The surface that this binder covers is built mostly from helices, with tryptophans and other hydrophobic side chains lying among charged ones. It belongs to a DUF309 domain-containing protein from an unclassified Halobacteriovorax.

Target sequence: MIGHENLSFESLFYHILRFQDNLTRSKAARECYNIEGEPMEDYAYGKFSMEHLRNTIEGVKLFNEQKYWECHEVLEDHWLEGRGDNARYVYWAIIQVAASMIHYRDKNLSGAQGLLAKTKNKIKKIDELKVETDLMETYLSWSKLKRLVMSIPSEAELKEFKELFEFRFRDPSTWDLE

The starting design is a two-helix minibinder of 66 residues: QDEDDRRKARKLERRRKFLKAFLKFLKEMFKYYKKNNPDGDEDEIYRVTKAFKEAMEVLEEILDLI

Folding the sequences together gives this model.
């Protein structure tokens, strides 16, 4: 995505259409199989799977080190790539918790509140779309994270974010990732 | 550490400004296309409309992310 070409109207429109075409080809290439030759339809759409969990490893490690910018950067690729897959909402929620914590650390109350509200909406989407699986409870402490996020009121002061700032996921070194 | 985070924040803010302007431009281009192609080929109109809508949705999602 290096945009240094002529920015004429036609050139810009053409690049958008090529971006769309490349995205469509990428989805088609992923459509049918995992590495073991199994159908991808149940795996890729709607529910948080082992492949999704593997994609969170690097981001979760960084989150647990409170490296929230880095957490967002590594998860963003999986979030973008997962467009069309409801399980991407899990990446979205984790990214937005991390973004809220960046604002909290910088004492930007308005930013922390705004990103927390976005996180609550992504958690609601995960519930509505029935994305949640036992993997999220086992490895991402999902019930605890949801409780911490939902317990912070929309008009919370900074001190009410402290417990969320201390939250850590289960260490990925302990995950059984077959 | 703090300097690295501030540099990343400035880079992100420049990216956000560009994407907001680009989204506004795409919306205007789409309006122009619709106004000037009322009787065009249905398959072409469908494909172009879909491409504009998906591009705008992607930009809106990136702007929502953080």
């Amino acid at each position: 995505m290096i945009g240094h070409e002529n920015l004429s109207f036609e050139s810009l429109f053409y690049h958008i259409l090529r971006f769309q075409d490349n995205l469509t080809r990428s989805k088609a290439a992923r459509e049918c199989y995992n590495i073991e030759g199994e159908p991808m339809e149940d795996y890729a759409y709607g529910k948080f799977s082992m492949e999704h969990l593997r994609n969170t490893i690097e981001g979760v490690k960084l989150f647990n080190e409170q490296k929230y910018w880095e957490c967002h950067e590594v998860l963003e690729d999986h979030w973008l790539e997962g467009r069309g897959d409801n399980a991407r909402y899990v990446y979205w929620a984790i990214i937005q918790v991390a973004a809220s914590m960046i604002h909290y650390r910088d004492k930007n109350l308005s930013g922390a509140q705004g990103l927390l509200a976005k996180t609550k909406n992504k958690i609601k989407k995960i519930d509505e779309l029935k994305v949640e699986t036992d993997l999220m409870e086992t490895y991402l402490s999902w019930s605890k994270l949801k409780r911490l996020v939902m317990s912070i009121p929309s008009e919370a002061e900074l001190k009410e974010f402290k417990e969320l700032f201390e939250f850590r996921f289960r260490d990925p070194s302990t995950w059984d990732l077959e | 550490q703090d300097e690295d985070d501030r540099r990343k924040a400035r880079k992100l803010e420049r990216r956000r400004k560009f994407l907001k302007a680009f989204l506004k431009f795409l919306k205007e281009m789409f309006k122009y296309y619709k106004k000037n192609n009322p009787d065009g080929d249905e398959d072409e109109i469908y494909r172009v409309t879909k491409a504009f809508k998906e591009a705008m949705e992607v930009l809106e999602e990136i702007l929502d992310l953080i």

Every structure and binding effect here comes from computation rather than experiment. At the start, the binder's first helix runs past target Arg105, Trp69 and Ile16, while its second meets target Arg83, Trp79 and Trp92. Each round makes replacements in the running best, initially this design.

Q: What happens with A9G, K17A and F22E, all in the first helix?

A: Predicted binding is reduced, so the starting design stays. Binder Phe22 originally rests against target Ile16, while binder Ala9 and Lys17 make little or no contact. The variant cannot be placed reliably. A charge beside isoleucine or a helix-loosening glycine could be responsible.

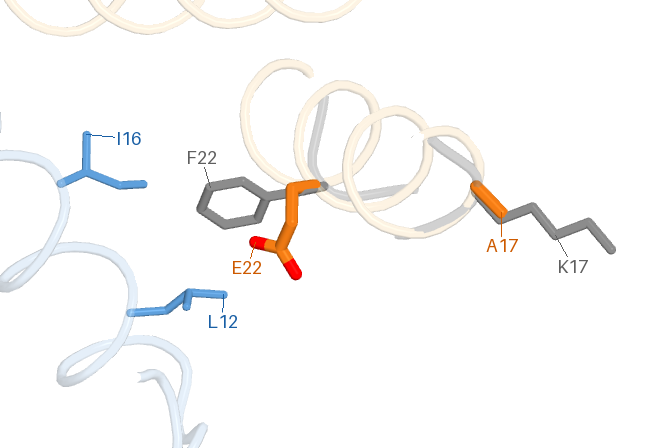
F22E and K17A overlaid on the earlier pose near target Leu12 and Ile16, with old side chains gray, new ones orange and target residues blue. Here and below, any dashes link polar atoms that lie close in one sampled model; the description keeps to bonds found in a majority of the models.

Q: How do L12M, F22Q and I66F fare?

A: They are predicted to improve binding greatly, and the variant becomes the running best. Binder Leu12 touches only target Trp69, whereas the longer, flexible methionine also reaches Ala99, Ile102 and His103. At the binder's tip, Phe66 keeps target His72 and trades Ala99 for Trp69, bringing aromatic rings together. Binder Gln22 gives up target Ile16, and the pose shifts. Fuller packing around target Trp69 plausibly explains the gain, though no replacement is tested alone.

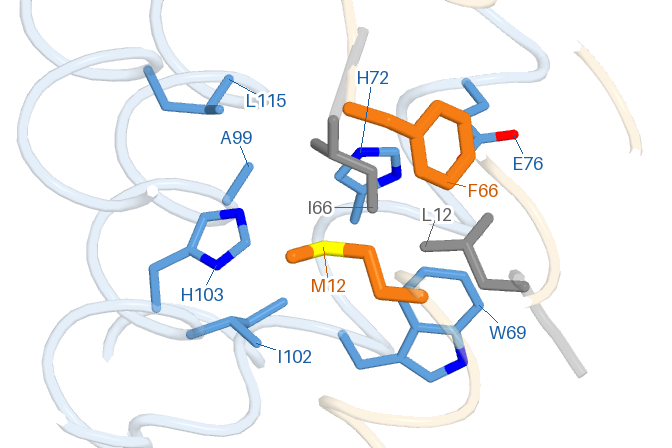
I66F and L12M with target Trp69, His72, Ala99, Ile102 and His103.

Q: What about E54D, A55L and L65F in the second helix?

A: This variant underperforms badly in silico and is dropped. Binder Leu65 normally nestles among target His72, Glu76, Trp79, Trp92 and Ile95, while the other two positions have no stable partner. Added bulk may disturb the fit, but without a dependable pose the cause stays open.

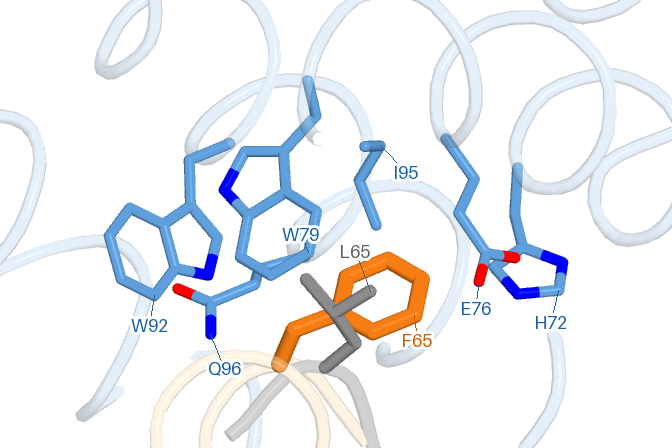
L65F with target His72, Glu76, Trp79, Trp92 and Ile95.

Q: And if E54D comes with K50M and I62K?

A: Predicted affinity is higher, and all three join the running best. Unlike the glutamate before it, binder Asp54 hydrogen-bonds to target Gln20 and forms a salt bridge with Arg83. Binder Lys62 keeps isoleucine's contact with target Trp79 and adds Leu80, probably through its long hydrocarbon stem. Binder position 50 still has no regular contact, so the other two look the likelier contributors.

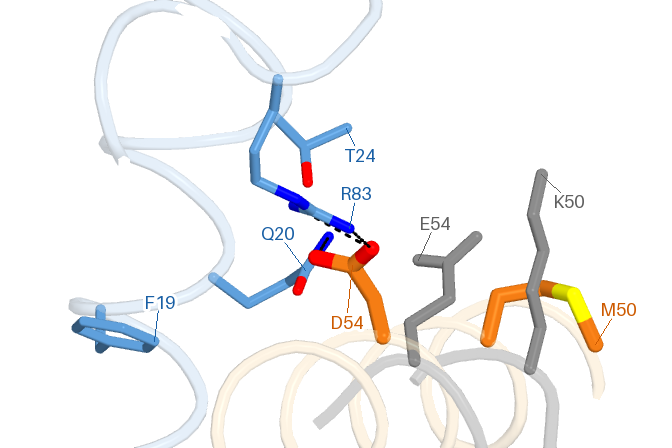
E54D and K50M with target Phe19, Gln20, Thr24 and Arg83.

Q: What do K8P, E57F and L65F do?

A: Predicted binding is essentially unchanged, and the running best stands. Binder Pro8 exchanges lysine's contacts with target Trp69 and Glu70 for Ile102. Binder positions 57 and 61 lose their salt bridges to target Arg83, while binder Lys62 gains one to target Glu76. Binder Phe65 packs against the same neighbours as leucine. Gains and losses may cancel.

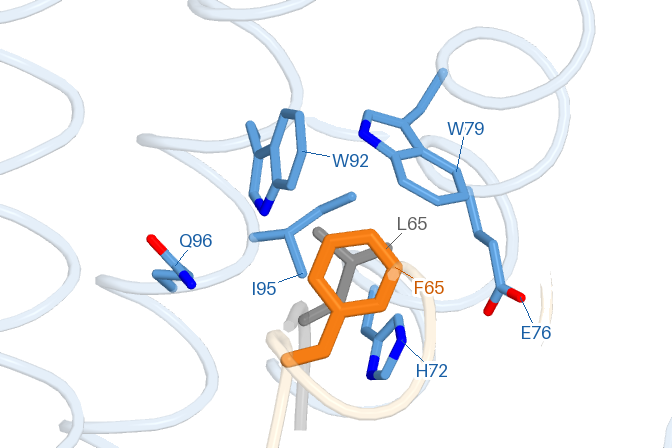
L65F among target His72, Glu76, Trp79, Trp92 and Ile95.

Q: Where do L26Y, V48T and E61Q lead?

A: The variant performs about equally in silico and is not kept. Binder Tyr26 holds target Ile16 and adds Phe19, and binder Thr48 touches target Phe13 as valine does. Binder Gln61 loses salt bridges to target Arg83 and Arg88, but hydrogen-bonds to Arg88 and still lies against Trp79 and Trp92. Glutamine's similar shape may preserve much of glutamate's role.

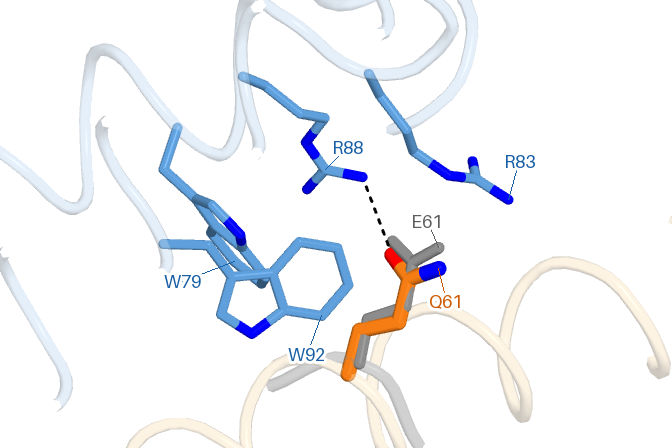
E61Q with target Trp79, Arg83, Arg88 and Trp92.

Q: What if E57F and L65F are combined with D2P?

A: Predicted affinity is much lower, and the set is discarded. Binder position 2 has no lasting contact either way, and the phenylalanines behave as in round five. This time binder Val58 also leaves target Arg83, and binder Asp64 loses its salt bridge to target Lys118. These differences may matter, but do not clearly explain so large a gap.

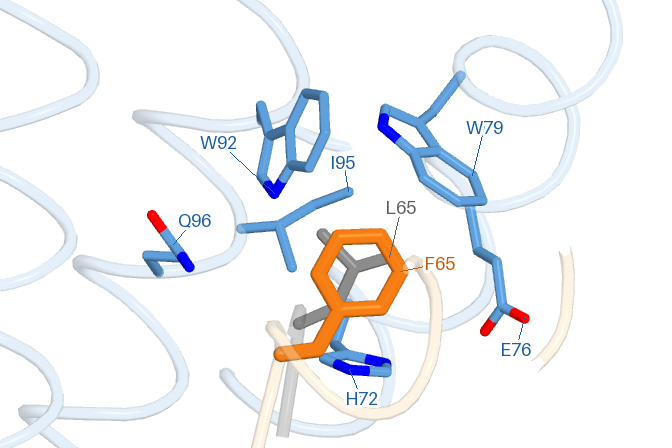
L65F beside target His72, Glu76, Trp79, Trp92 and Ile95.

Q: How does the design respond to R6K, Y32R and F66L?

A: The trio is expected to hurt binding severely and is left behind. No trustworthy pose emerges. In the running best, binder Arg6 only grazes target Asp106, but binder Tyr32 meets target Phe9 and binder Phe66 meets target Trp69 and His72. Removing both rings from aromatic partners is a plausible cause.

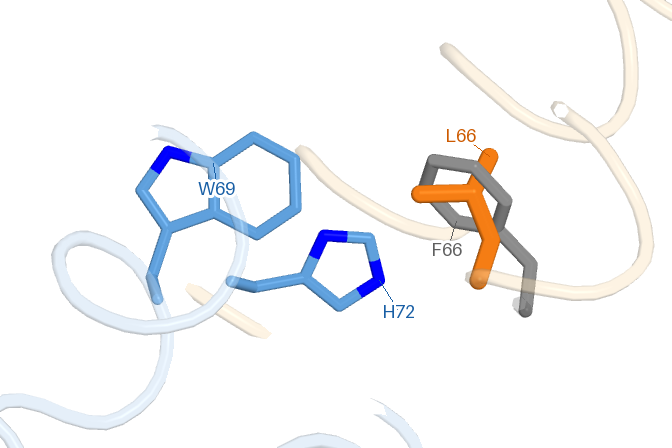
F66L overlaid on the earlier pose, with target Trp69 and His72.

Q: What follows from F25D, E61R and D64S?

A: Predicted binding is sharply reduced, so none is kept. The variant's placement is uncertain, but the old contacts offer clues. Binder Asp64 hydrogen-bonds to target Trp92 and Gln96 and pairs with Lys118 and Lys122, a network serine is unlikely to sustain. Binder Arg61 would face the target arginines that glutamate attracts. Binder Phe25 has no consistent target partner, though it might support the fold.

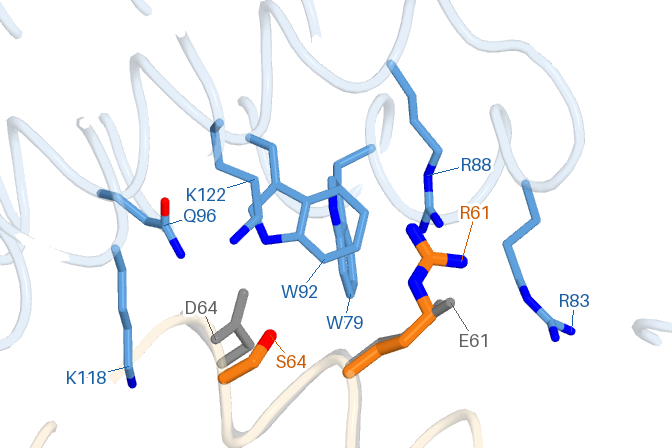
D64S and E61R overlaid on the earlier pose, with target Arg83, Arg88, Trp92, Gln96, Lys118 and Lys122.

Q: What is the effect of R6M, R15S and K62T?

A: They are predicted to impair binding greatly, and the running best holds. Binder Arg15 lies against target Trp69, and binder Lys62 against target Trp79 and Leu80; serine and threonine scarcely reach those tryptophans. Binder position 6 stays peripheral. This suggests that long charged side chains can be valuable for their packing.

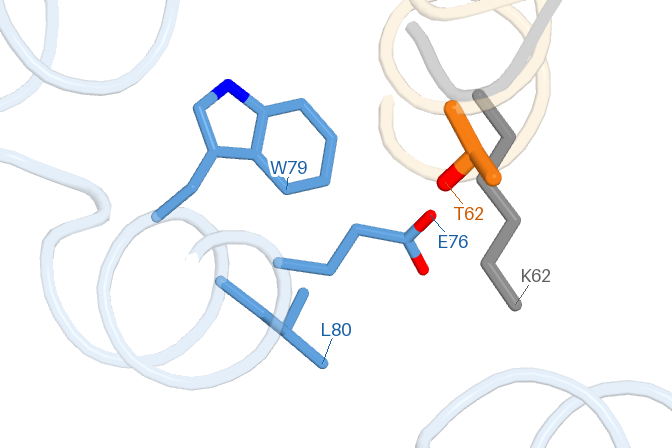
K62T with target Glu76, Trp79 and Leu80.

Q: How do L26R, L65H and F66Y compare?

A: The variant underperforms by a wide margin in silico and is set aside. In a shifted pose, binder Arg26 abandons target Ile16. Binder His65 gains a hydrogen bond to target Glu76 but loses Trp92, while binder Tyr66 retains its ring contacts and adds a backbone hydrogen bond to target His103. The new polar bonds apparently cannot repay the lost hydrophobic packing.

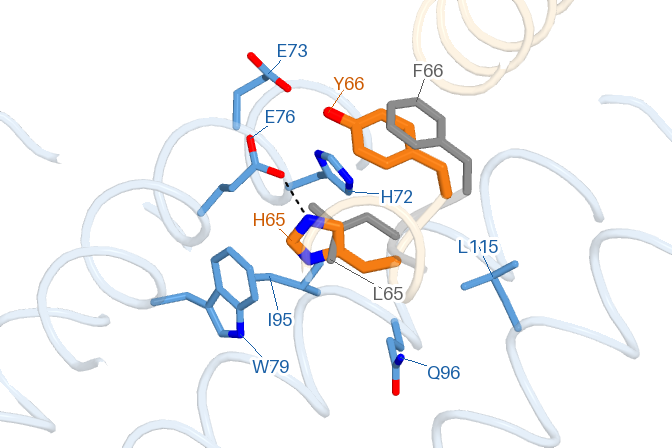
L65H and F66Y with target His72, Glu76, Trp79 and Ile95.

Q: What comes of D54Q, E57Q and D64E?

A: Predicted affinity is far lower, so these go no further. Both glutamines forfeit salt bridges to target Arg83, and binder Gln54 only brushes target Gln20. The pose moves, and binder Glu64 keeps target Lys122 and a backbone bond to Gln96 but loses Trp92 and Lys118. Charge and side-chain length may both count here.

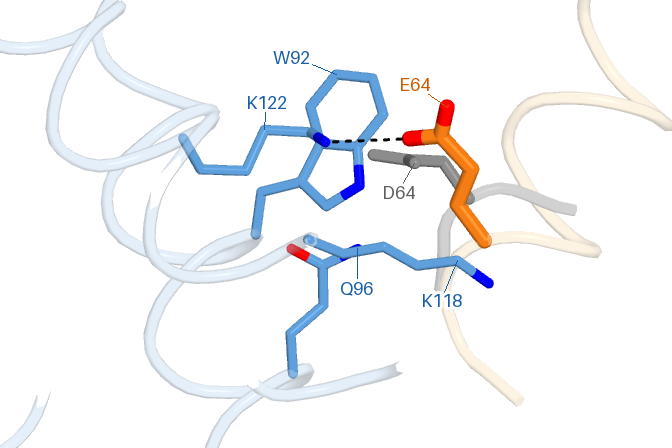
D64E with target Trp92, Gln96, Lys118 and Lys122.

Q: And D5I, A51V and E57P?

A: These are expected to hurt binding and are not adopted. Binder Val51 finds target Phe13 and Tyr14, where alanine makes little contact. However, binder Ile5 cannot keep aspartate's salt bridge to target Arg105, and binder positions 54 and 57 both lose theirs to target Arg83. Proline may also strain the second helix.

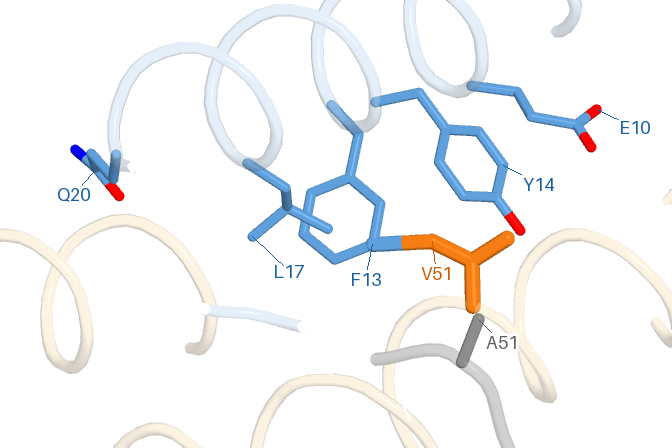
A51V with target Phe13, Tyr14, Leu17 and Gln20.

Q: What happens with D5L, E61D and D64E?

A: Predicted binding is greatly reduced, leaving the running best in place. Binder Leu5 touches target Arg105 without the salt bridge, and the shorter binder Asp61 keeps target Arg88 but misses Arg83. Binder Glu64 again sheds target Trp92 and Lys118, and binder Leu65 also parts from that tryptophan. Preserving an acid's charge need not preserve its contacts.

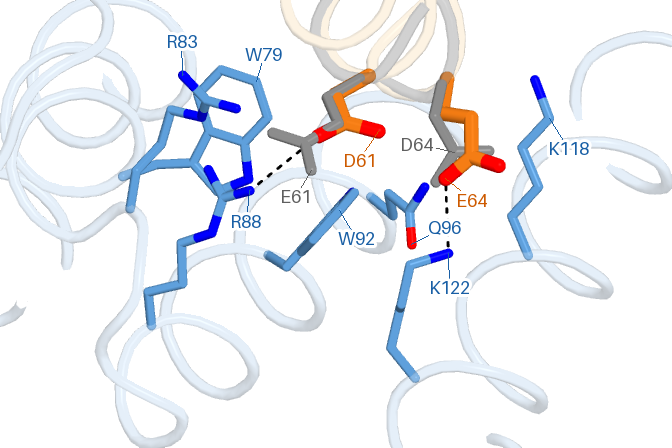
D64E and E61D with target Arg83, Arg88, Trp92, Gln96, Lys118 and Lys122.

Q: How do F25Y, L26E and A51L fare?

A: They underperform in silico and are not carried forward. The binder repositions, with its Tyr25 and Glu26 meeting target His15 and its Leu51 reaching target Ile16 and Gln20. Losing binder Leu26 from the hydrophobic target Ile16 may outweigh these additions, although the contacts do not settle it.

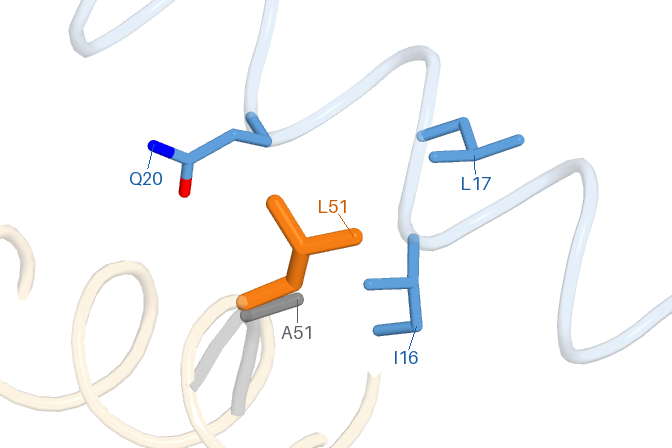
A51L with target Ile16, Leu17 and Gln20.

Q: What do L26I, E61R and F66M bring?

A: The combination is predicted to impair binding severely and is rejected. As in round nine, a variant carrying binder Arg61 has no reliable pose, consistent with repulsion from target Arg83 and Arg88. Reshaping the contact with target Ile16, or removing the ring beside Trp69 and His72, could also contribute.

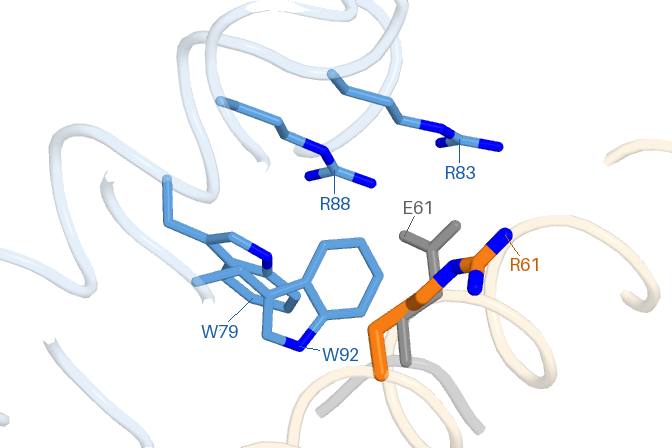
E61R with target Trp79, Arg83, Arg88 and Trp92.

Q: What about A51N, D64I and F66W?

A: Predicted affinity is much lower, and the running best is retained. The complex cannot be modelled with confidence. Isoleucine cannot supply the salt bridges or side-chain hydrogen bonds of binder Asp64, and tryptophan may be too large beside target Trp69 and His72. Binder Ala51 has little contact to lose.

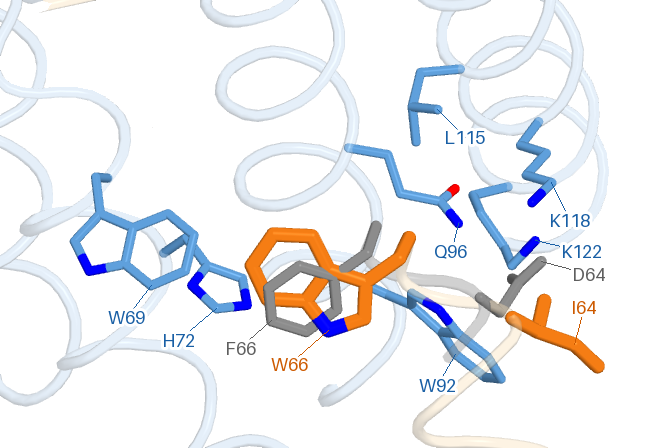
D64I and F66W overlaid on the earlier pose, with target Trp69, His72, Trp92, Gln96, Lys118 and Lys122.

The overall best is the design from round four, carrying L12M, F22Q, K50M, E54D, I62K and I66F. Its predicted binding is greatly improved over the start, and its interface is modelled with confidence.

Final sequence: QDEDDRRKARKMERRRKFLKAQLKFLKEMFKYYKKNNPDGDEDEIYRVTMAFKDAMEVLEEKLDLF

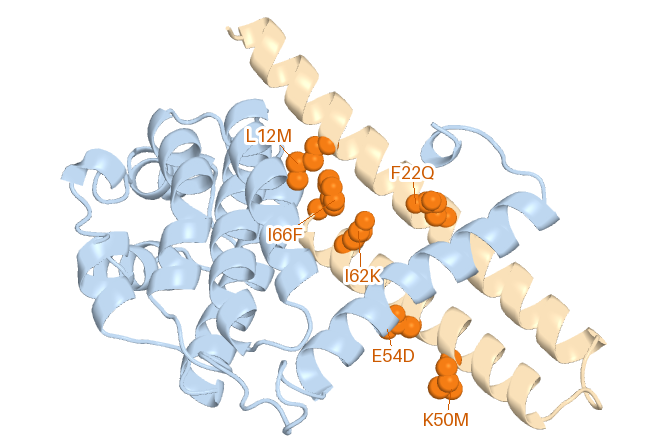
The final complex, with the target pale blue, the binder pale orange and side chains that differ from the start as orange spheres.

Because replacements come in groups, preferences at single positions remain inferences. The predictions favor hydrophobic packing around the target's tryptophans: binder Met12 and Phe66 at target Trp69, binder Leu65 against target Trp79 and Trp92, and long side chains such as binder Arg15 and Lys62 alongside. Farther along, they favor leucine or tyrosine at binder position 26, against target Ile16.

They also favor acids facing the target's basic residues: binder Asp5 at target Arg105, binder Asp54, Glu57 and Glu61 around target Arg83, and binder Asp64, specifically aspartate, at target Lys118 and Lys122. On the binder, glutamine appears tolerable at 61, while phenylalanine at 65 never accompanies a gain. The changes to avoid are arginine at 61, charge at 26, short side chains at 15 and 62, and departures from Asp64 or Phe66.